Side-chain replacements in a minibinder for 8-oxo-dGTP diphosphatase

The target is 8-oxo-dGTP diphosphatase from Cyanobacteriota.

Target sequence: MSETSSFPPHKIIGVAVIWNDQKQILIDRRRPEGAMGGLWEFPGGKIEPGETIQECIQREISEELGIVIEVGEHLITIDHTYTNLRVTLTVHHCCHVTGVPQPLESDEIRWVTLEELEQFTFPKANTQIIAALKRELEIGHGALGIGHGE

Starting binder sequence: GSEELKKLVALAKKLHKQGKYAKVLEEVLEYAKNDPKLYAIVKKIAKEQANMDTYEQKALVEDLIEELE

Backbone model:
Amino acid sequence: MSETSSFPPHKIIGVAVIWNDQKQILIDRRRPEGAMGGLWEFPGGKIEPGETIQECIQREISEELGIVIEVGEHLITIDHTYTNLRVTLTVHHCCHVTGVPQPLESDEIRWVTLEELEQFTFPKANTQIIAALKRELEIGHGALGIGHGE
Amino acid sequence: GSEELKKLVALAKKLHKQGKYAKVLEEVLEYAKNDPKLYAIVKKIAKEQANMDTYEQKALVEDLIEELE
């Protein structure tokens, strides 16, 4: 990585898809401040110097939700190149381990099924995560050699 | 000019502290209105910001302020 006097080349963001034992995913809603208030998102945050992606995700989830999670398999890496910002979202499946989630930095949190995600409005950047989750479900069926009805 | 840019940077930093990320882009657009190349760039950024999550919006504004300085 080289230093430049223009915009930084990119930011790396760790994102958690947190599952409970009931096959539900934890999502949170932005506080109603600013133009984009009220949208839902998967929790996460920017990596800090010296952290692994797993450490980043664990720290951010503890800060935002007050729970302990186990960081699991990688789901998808999403690179977005905006006009003046490059963002890399590094998304992992996680398991809720202990604690009762609290909306410490958000307006509301909910446990929802994968199917229920369609009922919520997410920023465009987050819709690729939902698509990846749906593709994993379909690949699971295809890995058995049978889709629906095969 | 340089004086207008310094005023813009000061305002943008104030708005950033207040969490008003979209307002930063509005102010930069106003500054850019008489520079068609800059205006087009900033307008595209503003459209992109509408689809960003909170962490992306914060990072965008921080980077923009740093670049204007």

All structures and binding effects described here are computed estimates that only experiment could confirm.

The first trial is L60M, in the binder's fourth helix. The starting binder has no reliable placement on the target, so Leu60 has no assignable contacts. With L60M, predicted association is strongly favored over the starting sequence. Met60 rests against target Leu85, and its backbone hydrogen-bonds to target Asn84. A flexible, unbranched side chain may fit this loop better than branched leucine. The variant becomes the parent sequence, on which further replacements are made.

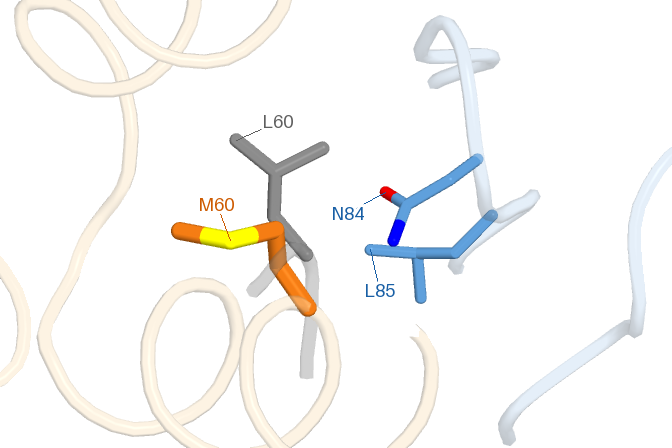
L60M beside target Asn84 and Leu85, with the old side chain gray, the new one orange and target residues blue. Throughout, dashed lines are the polar contacts of just the one model drawn; a bond that most other predictions lack is treated as absent in the text.

M60F puts an aromatic ring in place of that methionine, next to target Asn84 and Leu85. The predicted effect is highly unfavorable for binding relative to the parent sequence. The binder no longer docks reliably, perhaps because a rigid ring cannot adapt to the loop. Met60 stays.

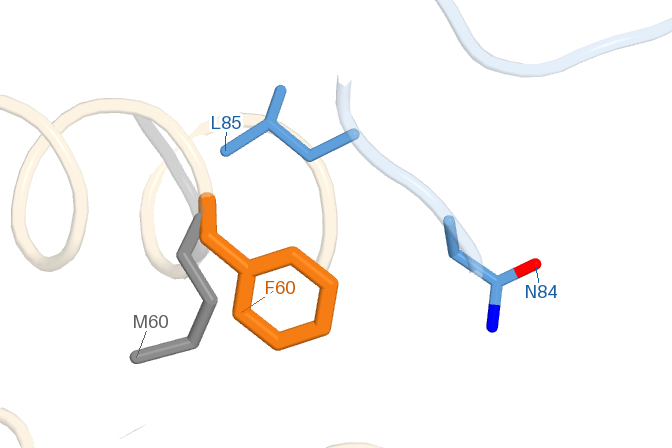
M60F beside target Asn84 and Leu85.

Y21K replaces a tyrosine in the binder's second helix that only grazes target Glu33. Computed against the parent sequence, the outcome is strongly negative for binding. No dependable complex emerges, although lysine might seem a natural partner for glutamate. The slight original contact does not explain this loss, and Tyr21 is kept.

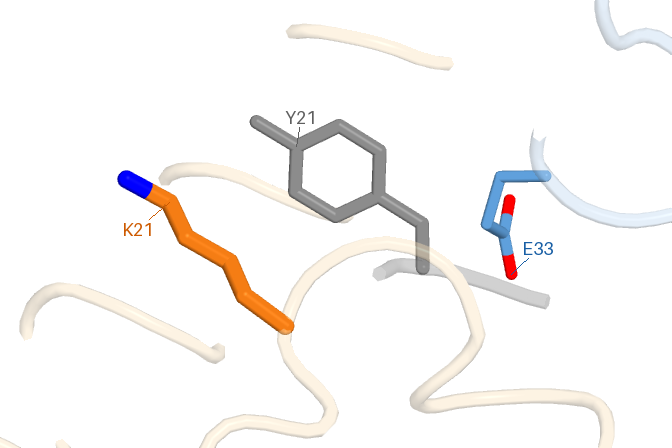
Y21K overlaid on the parent's bound position, near target Glu33.

I41Y alters the third helix, where binder Ile41 just reaches target Thr83. For this variant, modelled association is favored over the parent sequence. Tyr41 lies against Thr83, which suggests that the longer side chain closes a gap. The replacement is carried forward.

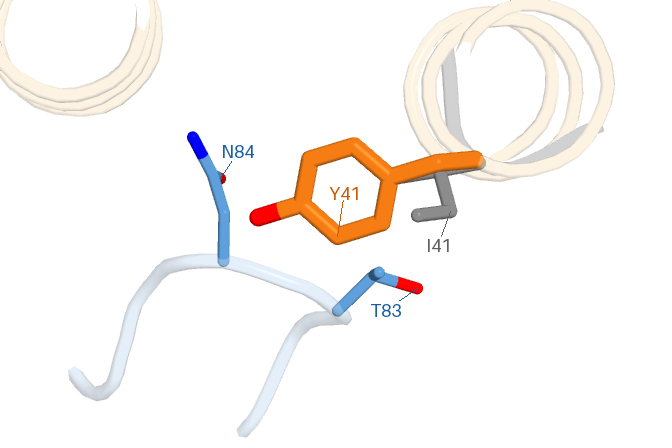
I41Y with target Thr83 and Asn84.

One turn along, I45T replaces an isoleucine that presses on target Thr83 and Asn84. The expected effect on binding is very unfavorable. Thr45 hydrogen-bonds to Asn84, but binder Tyr41 shifts from Thr83 to Asn84, and binder Met60 loses its backbone bond. The new polar contact apparently cannot repay the disturbed packing, and the parent sequence keeps Ile45.

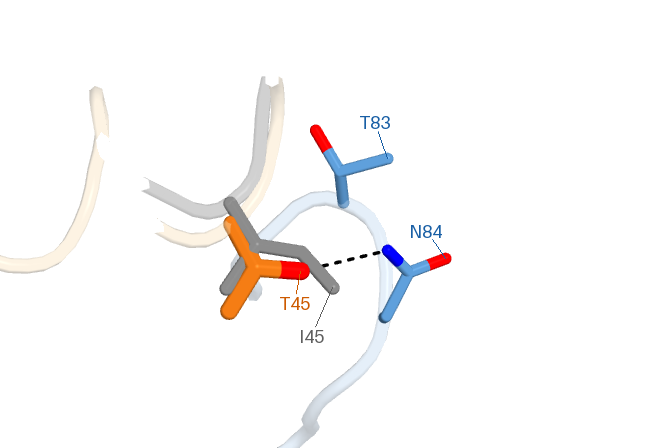
I45T with target Thr83 and Asn84.

M60F is now tried with Tyr41 present, in a parent sequence whose Met60 meets target Asn84 through a backbone hydrogen bond. The computed outcome is strongly negative for binding. Again the binder finds no credible placement, so the difficulty with phenylalanine seems to hold with either residue at binder position 41. Met60 remains.

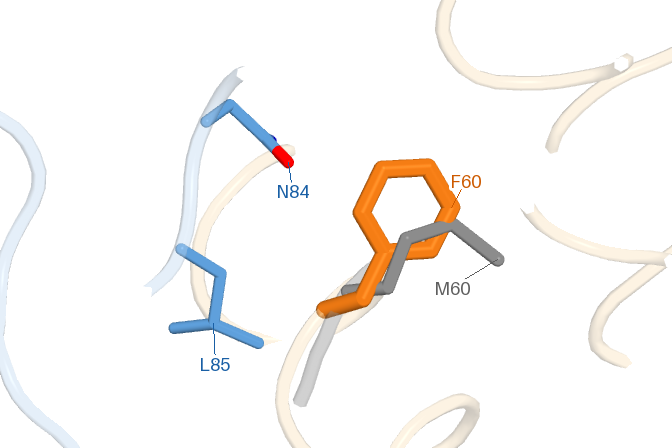
M60F near target Asn84 and Leu85.

E48Q removes the charge of binder Glu48, which lies against target Tyr82 and Thr83 and hydrogen-bonds to both the backbone and side chain of Thr83. With this replacement, predicted association is disfavored relative to the parent sequence. Gln48 makes the same contacts, so they do not account for the difference, though the charge itself may contribute. Glu48 is retained.

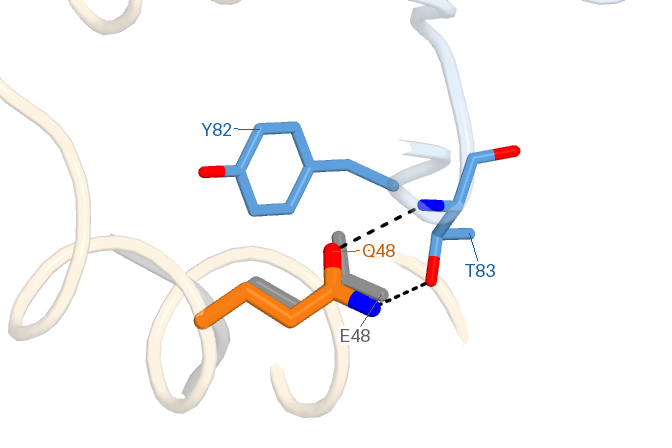
E48Q with target Tyr82 and Thr83.

M52D changes the loop between the binder's third and fourth helices, where Met52 leans on target Tyr82 and bonds through its backbone to target Arg30. The modelled effect is highly unfavorable for binding, and no reliable bound arrangement remains. Short, charged aspartate is probably a poor substitute for methionine against an aromatic ring. The parent sequence is unchanged.

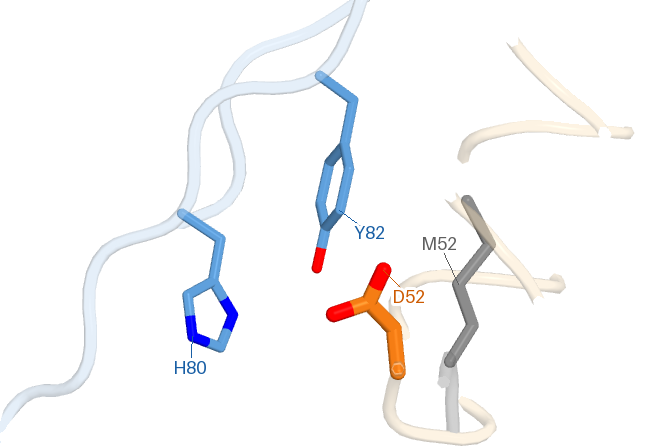
M52D with target His80 and Tyr82.

A50W greatly enlarges a third-helix residue that brushes target Met36. Compared with the parent sequence, computed binding is essentially flat. Trp50 covers target Ala35 and Met36, while contact with target Leu85 passes from binder Ala59 to Met60. Extra surface here appears to bring no net benefit, and the replacement is not adopted.

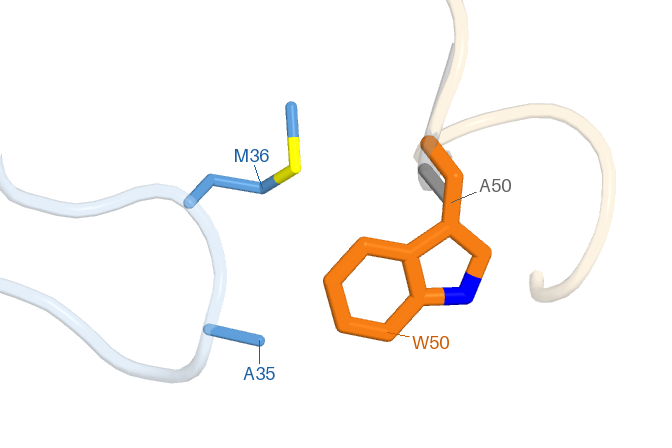
A50W with target Ala35 and Met36.

E48I puts a branched hydrocarbon in place of the glutamate that contacts target Tyr82 and hydrogen-bonds to target Thr83. The predicted effect is very unfavorable for binding, and the binder cannot be placed with confidence. Isoleucine cannot form the side-chain hydrogen bonds available to glutamate and glutamine, which may explain why it costs more than E48Q. The parent sequence keeps Glu48.

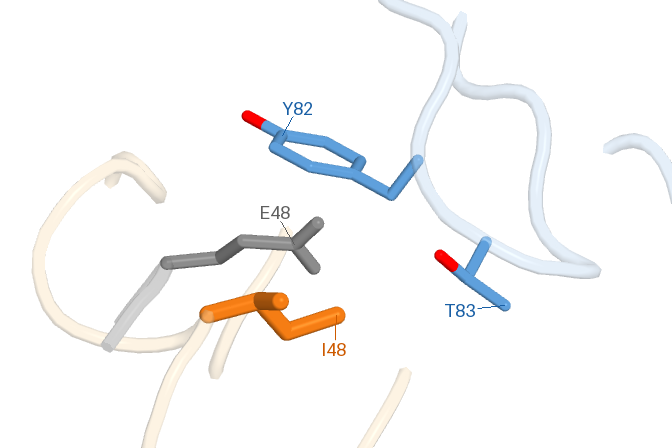
E48I with target Tyr82 and Thr83.

L64F replaces a fourth-helix leucine in marginal contact with target Asn84. For the binder carrying it, modelled association is disfavored relative to the parent sequence. Phe64 is just as peripheral, and target Leu85 exchanges binder Ala59 for Met60. That exchange also accompanies the neutral A50W, so the contacts offer no clear cause. Leu64 stays.

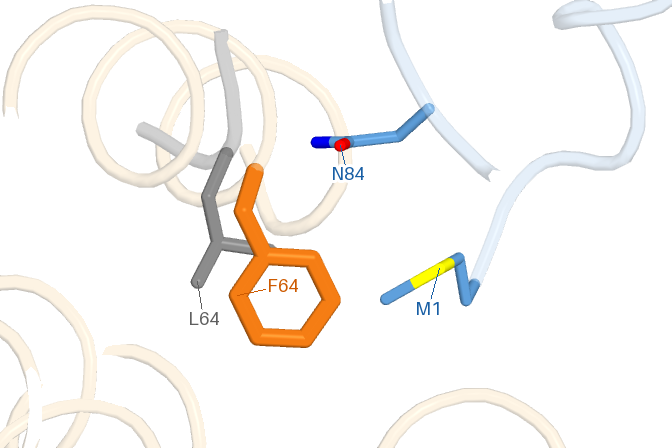
L64F with target Met1 and Asn84.

T54P acts at the start of the fourth helix, where binder Thr54 hydrogen-bonds to target Arg30 and Glu41, reaching the latter through its backbone as well. Against the parent sequence, the computed outcome is strongly negative for binding. Pro54 gives up these bonds and touches target Pro123, while binder Tyr55 leaves target Gly44 and bonds to Glu41. Proline has neither a hydroxyl nor a backbone NH to offer a carboxylate, which is the likely cause. Thr54 is kept.

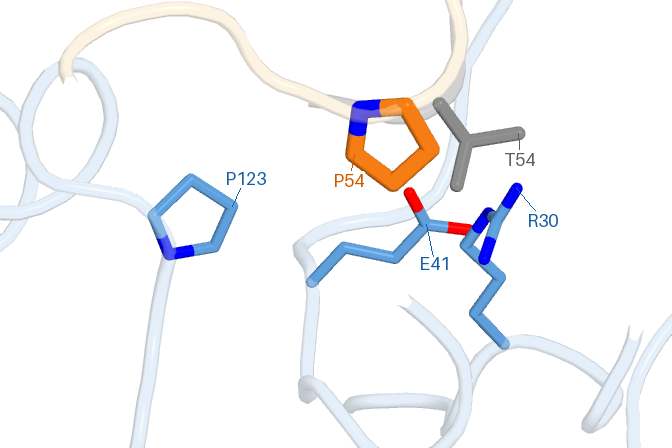
T54P with target Arg30, Glu41 and Pro123.

K44W replaces a third-helix lysine that lies along target Thr83. The expected effect is highly unfavorable for binding, with no trustworthy docking. The bulky indole may not fit where binder Tyr41, Ile45 and Glu48 already surround that threonine. The parent sequence retains Lys44.

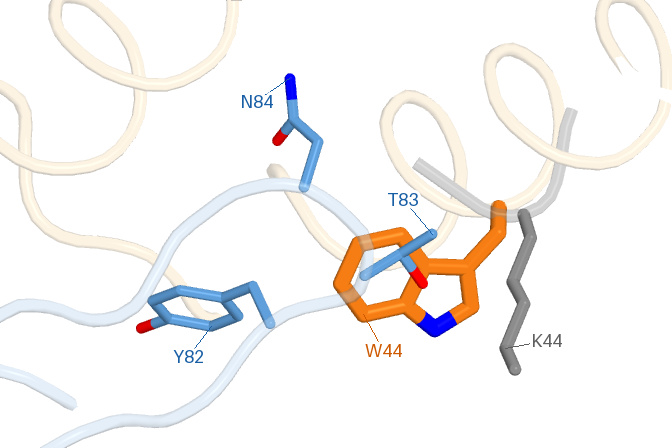
K44W overlaid on the parent's bound position, with target Tyr82, Thr83 and Asn84.

A59L lengthens a fourth-helix side chain that sits against target Leu85. With this replacement, predicted association is favored over the parent sequence. Leu59 keeps that contact and reaches target Lys11, Ile13 and Lys46, although binder Glu62 loses its salt bridge to Lys46. Packing against the isoleucine and the hydrocarbon stems of the lysines probably outweighs the lost ion pair. A59L joins the parent sequence.

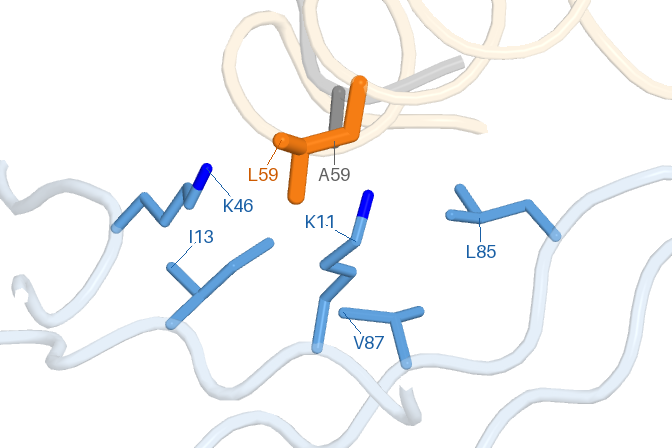
A59L among target Lys11, Ile13, Lys46, Leu85 and Val87.

N51D adds a charge at binder Asn51, which rests on target Lys124 and shares a backbone-to-backbone hydrogen bond with target Ala125. The modelled effect is about neutral for binding. Asp51 preserves both contacts without forming a salt bridge, suggesting that charge matters little here. The parent sequence keeps Asn51.

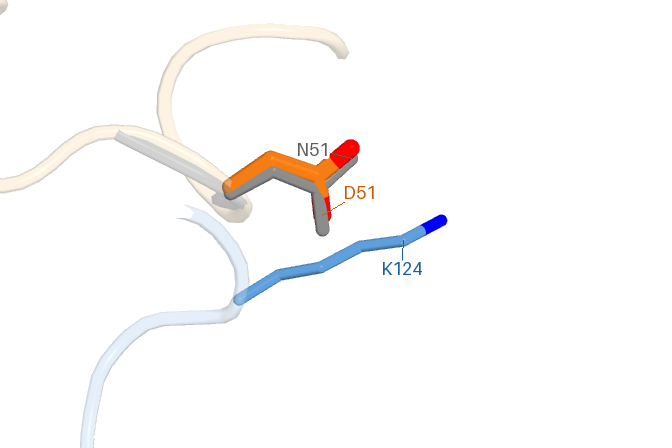
N51D beside target Lys124.

D53S shortens a binder loop residue that hydrogen-bonds to target Asn126. Computed against the parent sequence, the outcome is positive for binding. Ser53 only skims target Glu41, Pro123 and Asn126, but other contacts shift. Binder Tyr55 gains packing with target Val15 and a bond to the backbone of target Phe42, giving up bonds to target Gly44 and Glu64. Binder Ala22 meets target Glu33, and binder Glu56 loses its bond to target His80. Removing a negative charge near Glu41 may ease repulsion and let Tyr55 settle differently. D53S is carried forward.

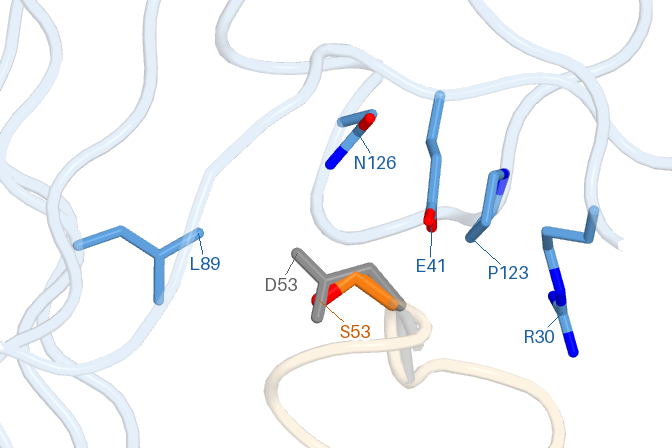
D53S among target Arg30, Glu41, Leu89, Pro123 and Asn126.

M60H introduces a polar ring where binder Met60 bonds through its backbone to target Asn84. For this variant, predicted association is strongly disfavored relative to the parent sequence. His60 keeps that bond and adds a side-chain bond to Asn84. Elsewhere, binder Gln57 bonds to target Arg30, and binder Ala22 loses its packing against target Glu33. Taken with leucine and phenylalanine, this suggests that a slender, flexible side chain matters more here than an added hydrogen bond. Met60 stays.

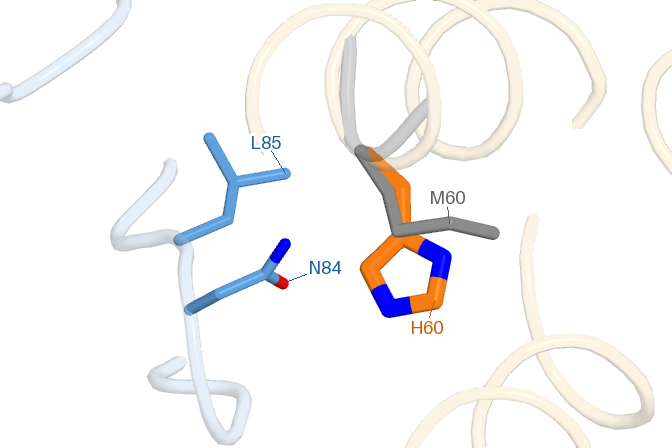
M60H beside target Asn84 and Leu85.

The best design overall carries I41Y/D53S/A59L/L60M. It has a confidently modelled interface and is predicted to bind far better than the starting binder.

Final binder sequence: GSEELKKLVALAKKLHKQGKYAKVLEEVLEYAKNDPKLYAYVKKIAKEQANMSTYEQKLMVEDLIEELE

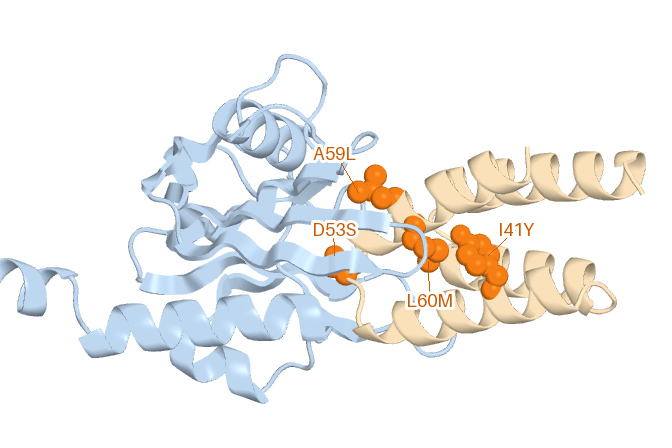
The whole final complex, with the target pale blue, the binder pale orange and the side chains that differ from the start as orange spheres.

The predictions favor a binder that encloses the target segment from Tyr82 to Leu85. On the binder, this calls for tyrosine at 41, lysine at 44, nonpolar packing at 45 and 52, a hydrogen-bonding glutamate at 48 and flexible methionine at 60. Against the target's strands, they favor a hydrogen-bond donor at 54 for target Glu41, a small neutral residue at 53 and leucine at 59. Binder Tyr55 lies among target Ile13, Val15 and Leu89, binder Glu56 bonds to target Tyr82, and binder Asp63 pairs with target Lys11, though none of these is tested by replacement. The backbone of binder residues 21 to 23 holds target Glu33, with tyrosine preferred to lysine at 21.

The predictions disfavor the rings tried at binder positions 44, 60 and 64, proline at 54, short polar side chains at 45 and 52, and loss of the carboxylate at 48. Added bulk at 50 or charge at 51 brings no expected gain.